# Nanobody design against a bacterial GNAT acetyltransferase domain protein

The target is a bacterial acetyltransferase (GNAT) domain-containing protein: MNVIKEISATETYHLRHTVMWPNHPMDFIKLPEDHNGVHFGLFNAEELICIVSLFIDGDTAQFRKLATKVSEQGKGFGTEILHHLIAYCEDLKLKKLWCNARVNKLEFYKKFGFLKTNSNYTKGEIEFVILEKLI

The starting nanobody, numbered sequentially along its chain, is: EVQLVESGGGLVQAGGSLRLSCAASGFNSRRPTNYWYRQAPGKEREWVAAIYRRGSTTYADSVKGRFTISRDNSKNTVYLQMNSLKPEDTAVYYCNVLIKISRRDYESYWGQGTQVTVSS

All structures here are computed rather than measured, so every effect on binding is a prediction.

## Binder loops along the target's H83–D91 helix

The R53Y mutant ranks worse than the starting design. The binder's R53, in CDR2, lies against the target's D91 and forms a salt bridge with it, whereas the tyrosine mutant has no reliable docked position. Leaving that carboxylate without a positive partner is a plausible cause.

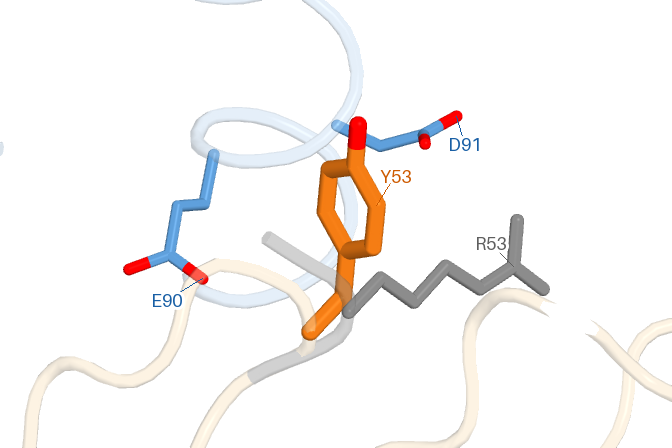
R53Y near target E90 and D91, with the old side chain gray, the new one orange and target residues blue. Only one of the repeated predictions is pictured each time, with dashes for its possible hydrogen bonds; the text goes by what most predictions agree on, which may be fewer bonds.

L98A, in CDR3, outperforms the starting design in silico and becomes the incumbent. The leucine rests against target H84, while alanine makes no lasting contact. Binder Y35 loses its hydrogen bond to the backbone of target H83, but CDR2 engages further: Y52 hydrogen-bonds to target H83, R54 reaches D91, and the G55 backbone bonds to E90. Removing bulk may let the binder settle differently along the helix.

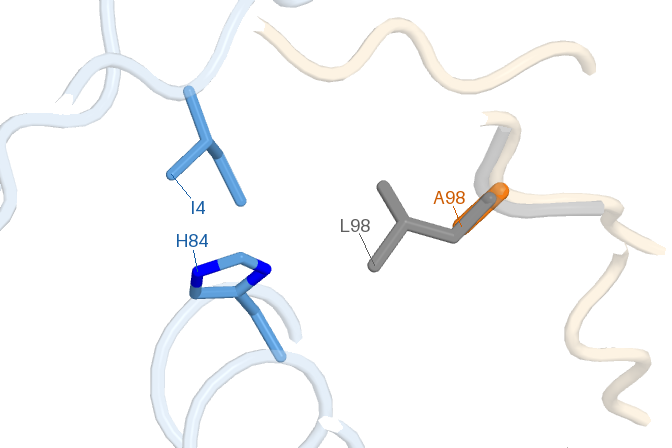
L98A with target I4 and H84.

G55A ranks about level with the incumbent and is not kept. This CDR2 position hydrogen-bonds to target E90 through its backbone, which alanine does just as glycine does. Neighboring S56 loses its packing against E90, at no evident cost.

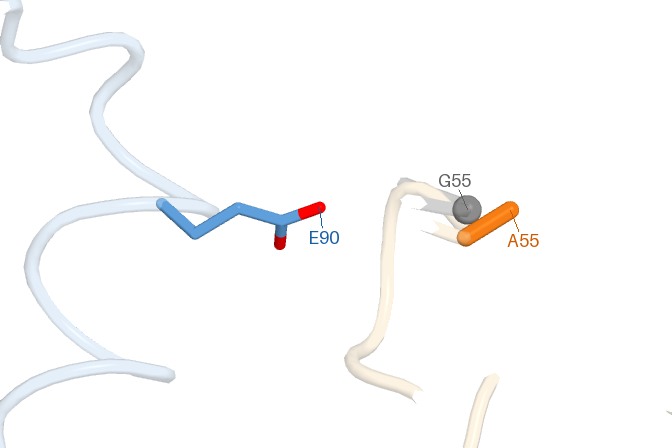
G55A beside target E90.

With Y52F, the nanobody is expected to be a much weaker binder. Y52, in CDR2, spreads over target I86, A87 and E90 and hydrogen-bonds to H83. Phenylalanine lacks only the hydroxyl, yet the mutant cannot be placed with confidence, which suggests that this polar tip helps fix the ring's position.

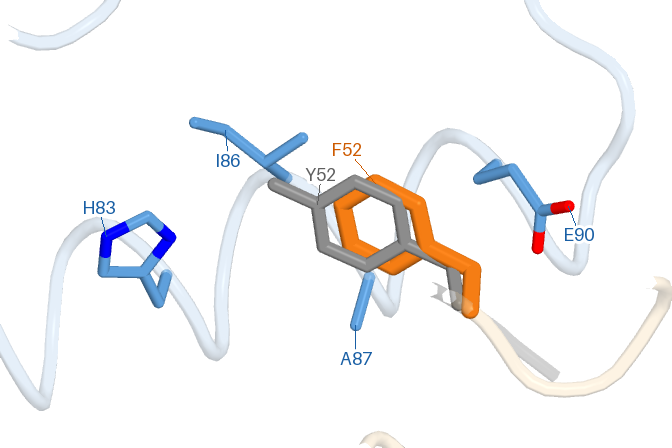
Y52F, overlaid on the incumbent's pose, with target H83, I86, A87 and E90.

## The target's N-terminal strand and acidic helix residues

S108F underperforms the incumbent in silico. S108, in CDR3, pairs backbone to backbone with target N2 and hydrogen-bonds to E80. Phenylalanine trades these bonds for contact with target I4, and binder S56 slips away from E90. The added hydrophobic contact apparently cannot replace a small polar residue that links the target's strand and helix.

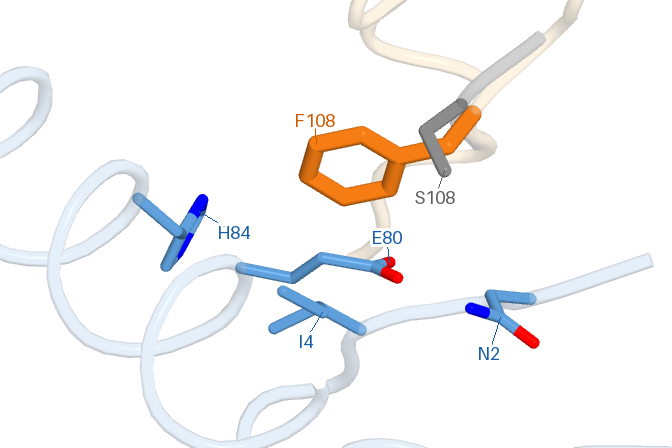
S108F among target N2, I4, E80 and H84.

R53L ranks far below the incumbent. The arginine's salt bridge to target D91 is gone, and no dependable complex emerges. Leucine offers a carboxylate neither charge nor a hydrogen-bond donor, which probably matters while position 53 supplies D91's positive partner.

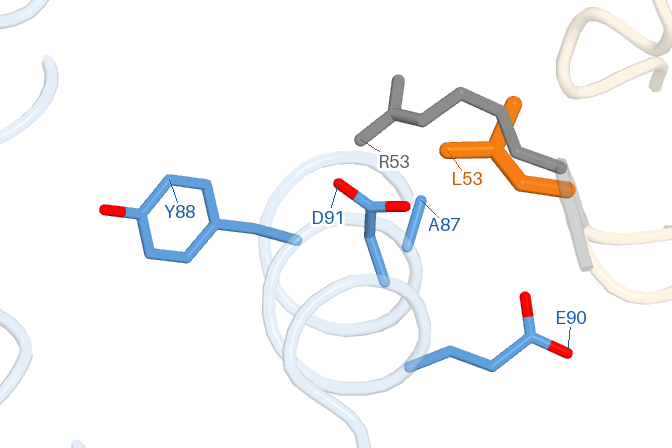
R53L with target A87, Y88, E90 and D91.

S108D is predicted to be a much weaker binder. In place of the serine's bonds to target N2 and E80, the model gives no trustworthy arrangement. Aspartate is small and polar too, but it would set a negative charge beside E80, so repulsion is a likely explanation.

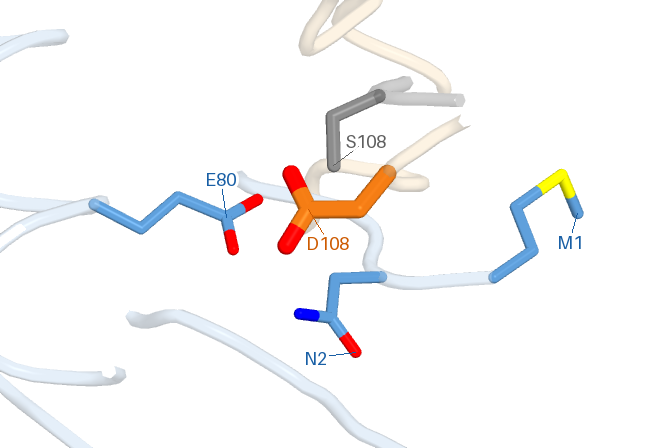
S108D, superimposed on the incumbent's pose, near target M1, N2 and E80.

## CDR2 around target E90 and D91

G55P leaves the ranking essentially unchanged, and the incumbent stays. Proline has no backbone NH to donate, and position 55 loses its bond to target E90. Binder R54 also gives up its backbone bond to E90 and its contact with D91, but no longer sits close to the like-charged target K93. That relief may offset the losses.

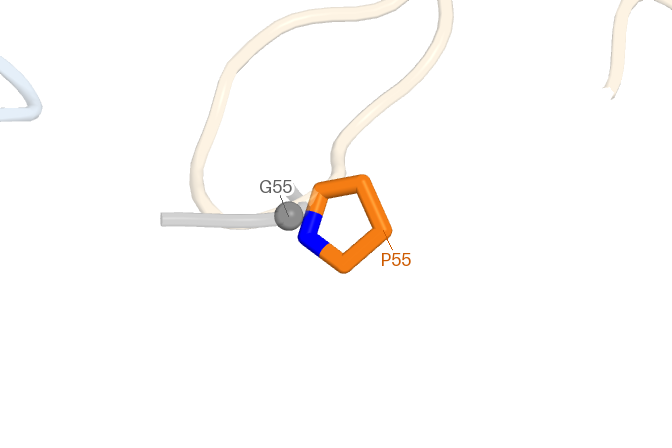
G55P, with no target residue close enough to be drawn.

Y52N underperforms by a wide margin in silico, with no convincing docking. Asparagine can hydrogen-bond, but is probably too short to reach target H83 while covering I86, A87 and E90 as tyrosine does. Together with Y52F, this suggests that the site needs both the ring and its hydroxyl.

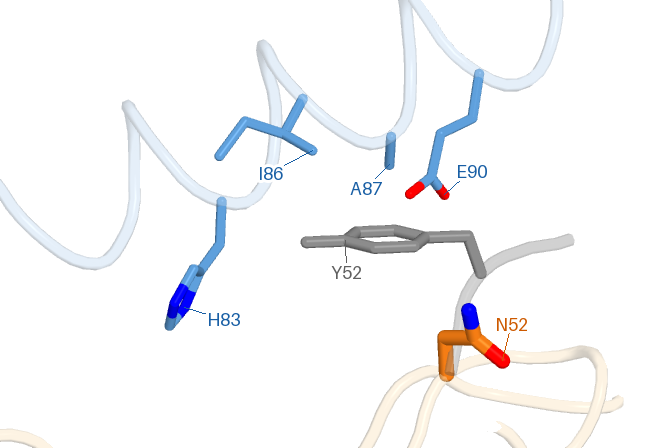
Y52N with target H83, I86, A87 and E90.

The R53N mutant ranks worse than the incumbent. Asparagine still touches target D91, but a neutral hydrogen bond replaces the salt bridge, and binder S56 loses its packing against E90. In this background, polarity seems only a partial substitute for positive charge.

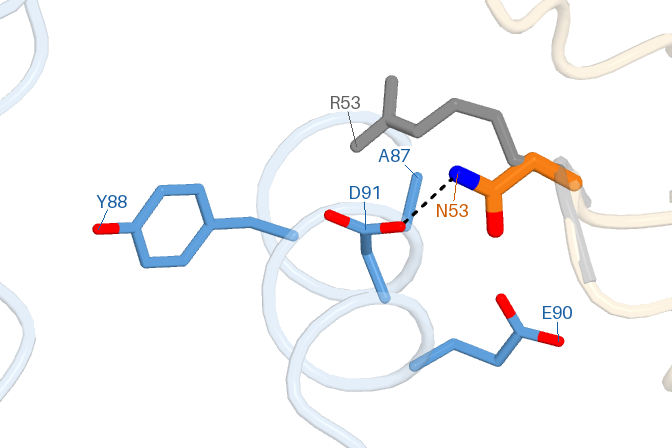
R53N beside target A87, Y88, E90 and D91.

S56N is expected to be a weaker binder. Serine and asparagine both touch and hydrogen-bond to target E90, so the local contacts do not explain the result. Elsewhere, framework W47 and CDR2's Y52 lose their hydrogen bonds to target H83, and R54 loses its backbone bond to E90. The larger side chain may nudge the loop out of position.

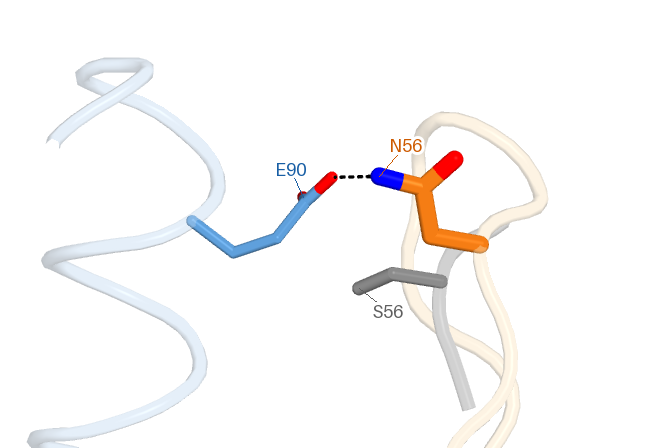
S56N next to target E90.

## CDR3 over target I4 and H84

Y106A ranks better and takes over as the incumbent, keeping L98A. The tyrosine lies against target I4 and H84; alanine drops that packing but preserves the backbone pairing with I4. Binder R104 gives up its backbone pairing with target E6, instead contacting V38 and bonding to H84 through a backbone hydrogen bond. Binder K100 gains a salt bridge to target D91, while R53 packs less closely there. Removing the ring seems to give CDR3 room to rearrange.

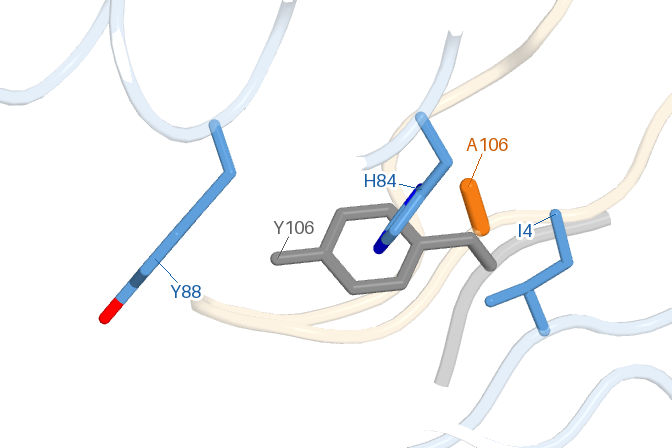
Y106A with target I4, H84 and Y88.

## The helix end and the base of CDR2

R54D and K100S together rank far worse than the incumbent. R54 contacts target E90, D91 and K93, and K100 forms a salt bridge with D91; the double mutant finds no reliable binding position. Although aspartate might suit K93, the pair removes positive charge and adds negative charge beside an acidic patch. Their separate effects cannot be told apart.

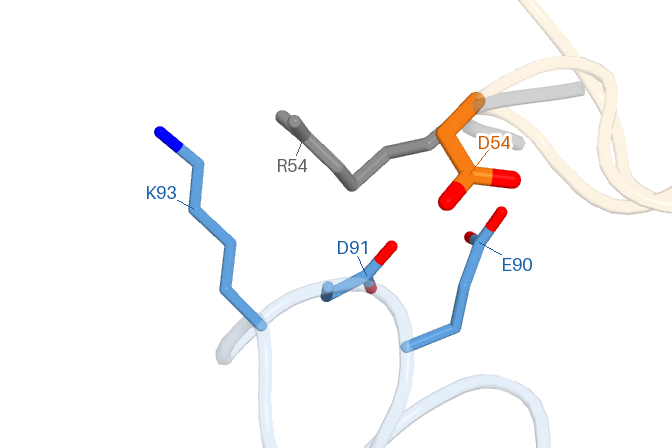
R54D, laid onto the incumbent's pose, with target E90, D91 and K93.

R54I underperforms in silico. Isoleucine ends the like-charge encounter with target K93, but retains only packing against E90. The backbone bonds from binder positions 53, 54 and 55 to E90 disappear, as does W47's contact with target F112. A β-branched side chain may distort the turn that holds E90.

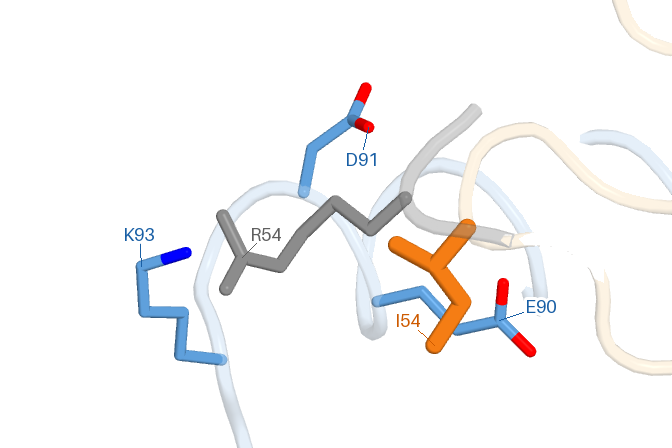
R54I near target E90, D91 and K93.

A50T is predicted to be a weaker binder. A50, at the start of CDR2, only grazes target H83, and threonine makes no persistent contact. Binder R54 gains a salt bridge to target E90, but W47 loses its bond to H83 and contact with F112, and binder E44 leaves target G74. The extra bulk may disturb how the framework sits.

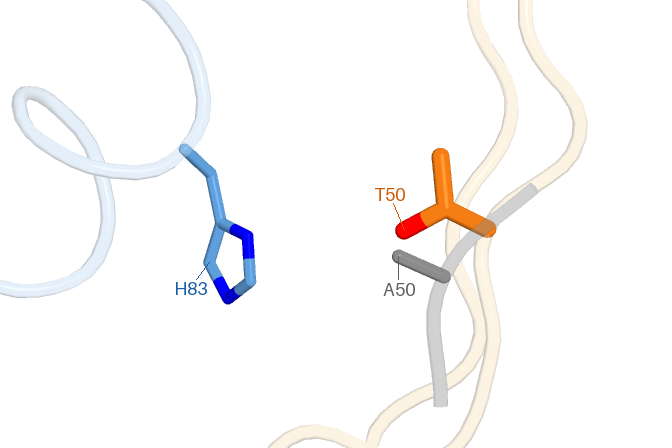
A50T beside target H83.

## Both loops, from target D91 to the strands

Combined, R53Y and D105G outperform the incumbent in silico, and both are carried forward. Y53 loses the salt bridge to target D91 but lies against A87 and D91, keeping the backbone bond to E90. In CDR3, D105 touches target K5 and bonds to the E6 backbone, whereas glycine only brushes I4, K5 and H84. The framework contacts from E44 to target G74 and W47 to F112 lapse.

R53Y alone ranked worse in the starting design. It may be tolerated now because K100 also pairs with D91, and glycine may relax CDR3, but neither change can be credited individually.

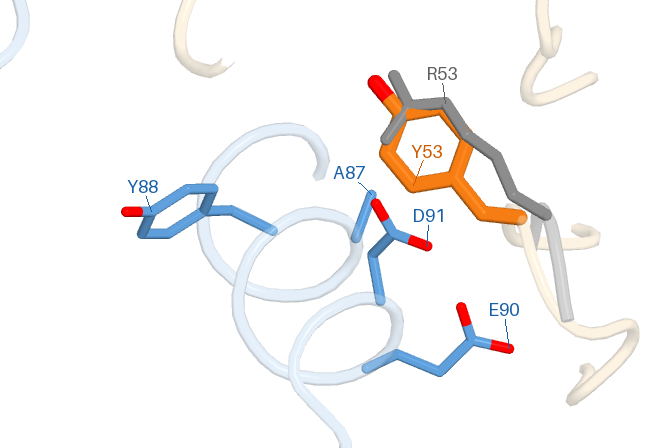
R53Y with target A87, Y88, E90 and D91.

The double mutant G105E and S108D ranks far below the incumbent. Glycine's light contacts with target I4, K5 and H84 and serine's bonds to N2 and E80 give way to an uncertain placement. S108D alone had a similar effect earlier, so repulsion from E80 could suffice; the contribution of G105E is unknown.

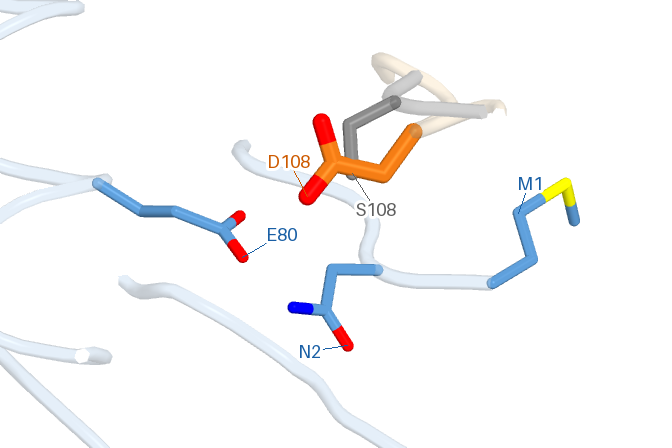
S108D, overlaid on the incumbent's pose, near target M1, N2 and E80.

R104L is expected to be a much weaker binder. In the incumbent, this CDR3 arginine lies against target E6, V38 and Y88, with a salt bridge to E6 and a hydrogen bond to Y88. Leucine keeps the packing and the backbone bond to H84, and even reaches F40, but loses the side chain's polar bonds. Binder Y53 also leaves target A87, and Y53 and R54 lose their backbone bonds to E90. The charged tip probably anchors CDR3 and helps hold distant CDR2 in place.

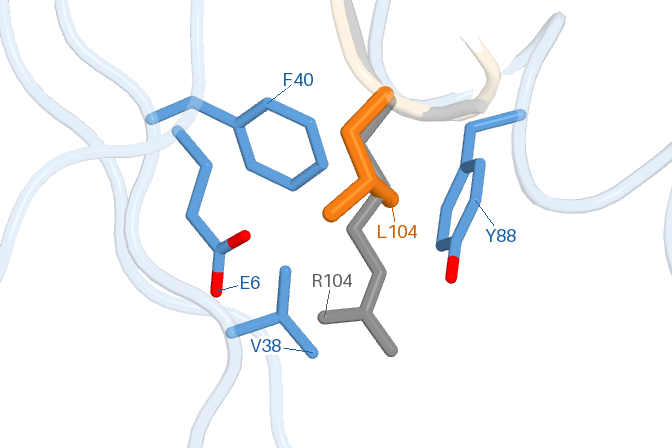
R104L among target E6, V38, F40 and Y88.

## What this target wants from a binder

The best design carries R53Y, L98A, D105G and Y106A. It ranks far better than the start and has a confidently predicted interface: EVQLVESGGGLVQAGGSLRLSCAASGFNSRRPTNYWYRQAPGKEREWVAAIYYRGSTTYADSVKGRFTISRDNSKNTVYLQMNSLKPEDTAVYYCNVAIKISRRGAESYWGQGTQVTVSS

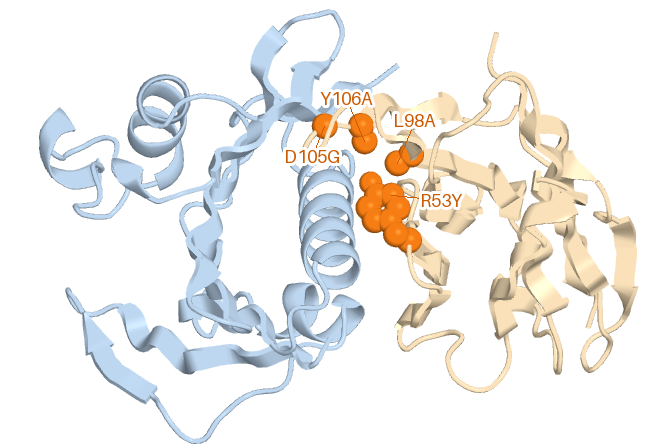
The final complex, with the target pale blue, the binder pale orange and side chains that differ from the start as orange spheres.

Along the target's helix, the predictions favor tyrosine at binder position 52, covering I86, A87 and E90 and bonding to H83, which binder Y35 and W47 also contact. Target E90 is held by the backbone of binder residues 53–56, with arginine preferred at 54 and serine at 56; position 55 tolerates alanine or proline. Target D91 appears to need a positive partner, first R53 and later K100, and tyrosine at 53 is favored only in the design with that lysine bridge and G105.

At the target's N-terminal strand, the models favor backbone pairing from binder positions 106 and 108 to I4 and N2, with E107 and Y109 against target M1. Serine suits 108, where it bonds to target E80, and arginine suits 104, where it engages E6 and Y88. Alanine is favored over the larger originals at 98 and 106, near target H84.

The predictions argue against acidic side chains facing the target's carboxylates, extra bulk at binder positions 50, 56 and 108, and purely hydrophobic replacements for Y52, R54 or R104. They also favor judging a change by the whole interface, since trimming a side chain can improve contacts elsewhere.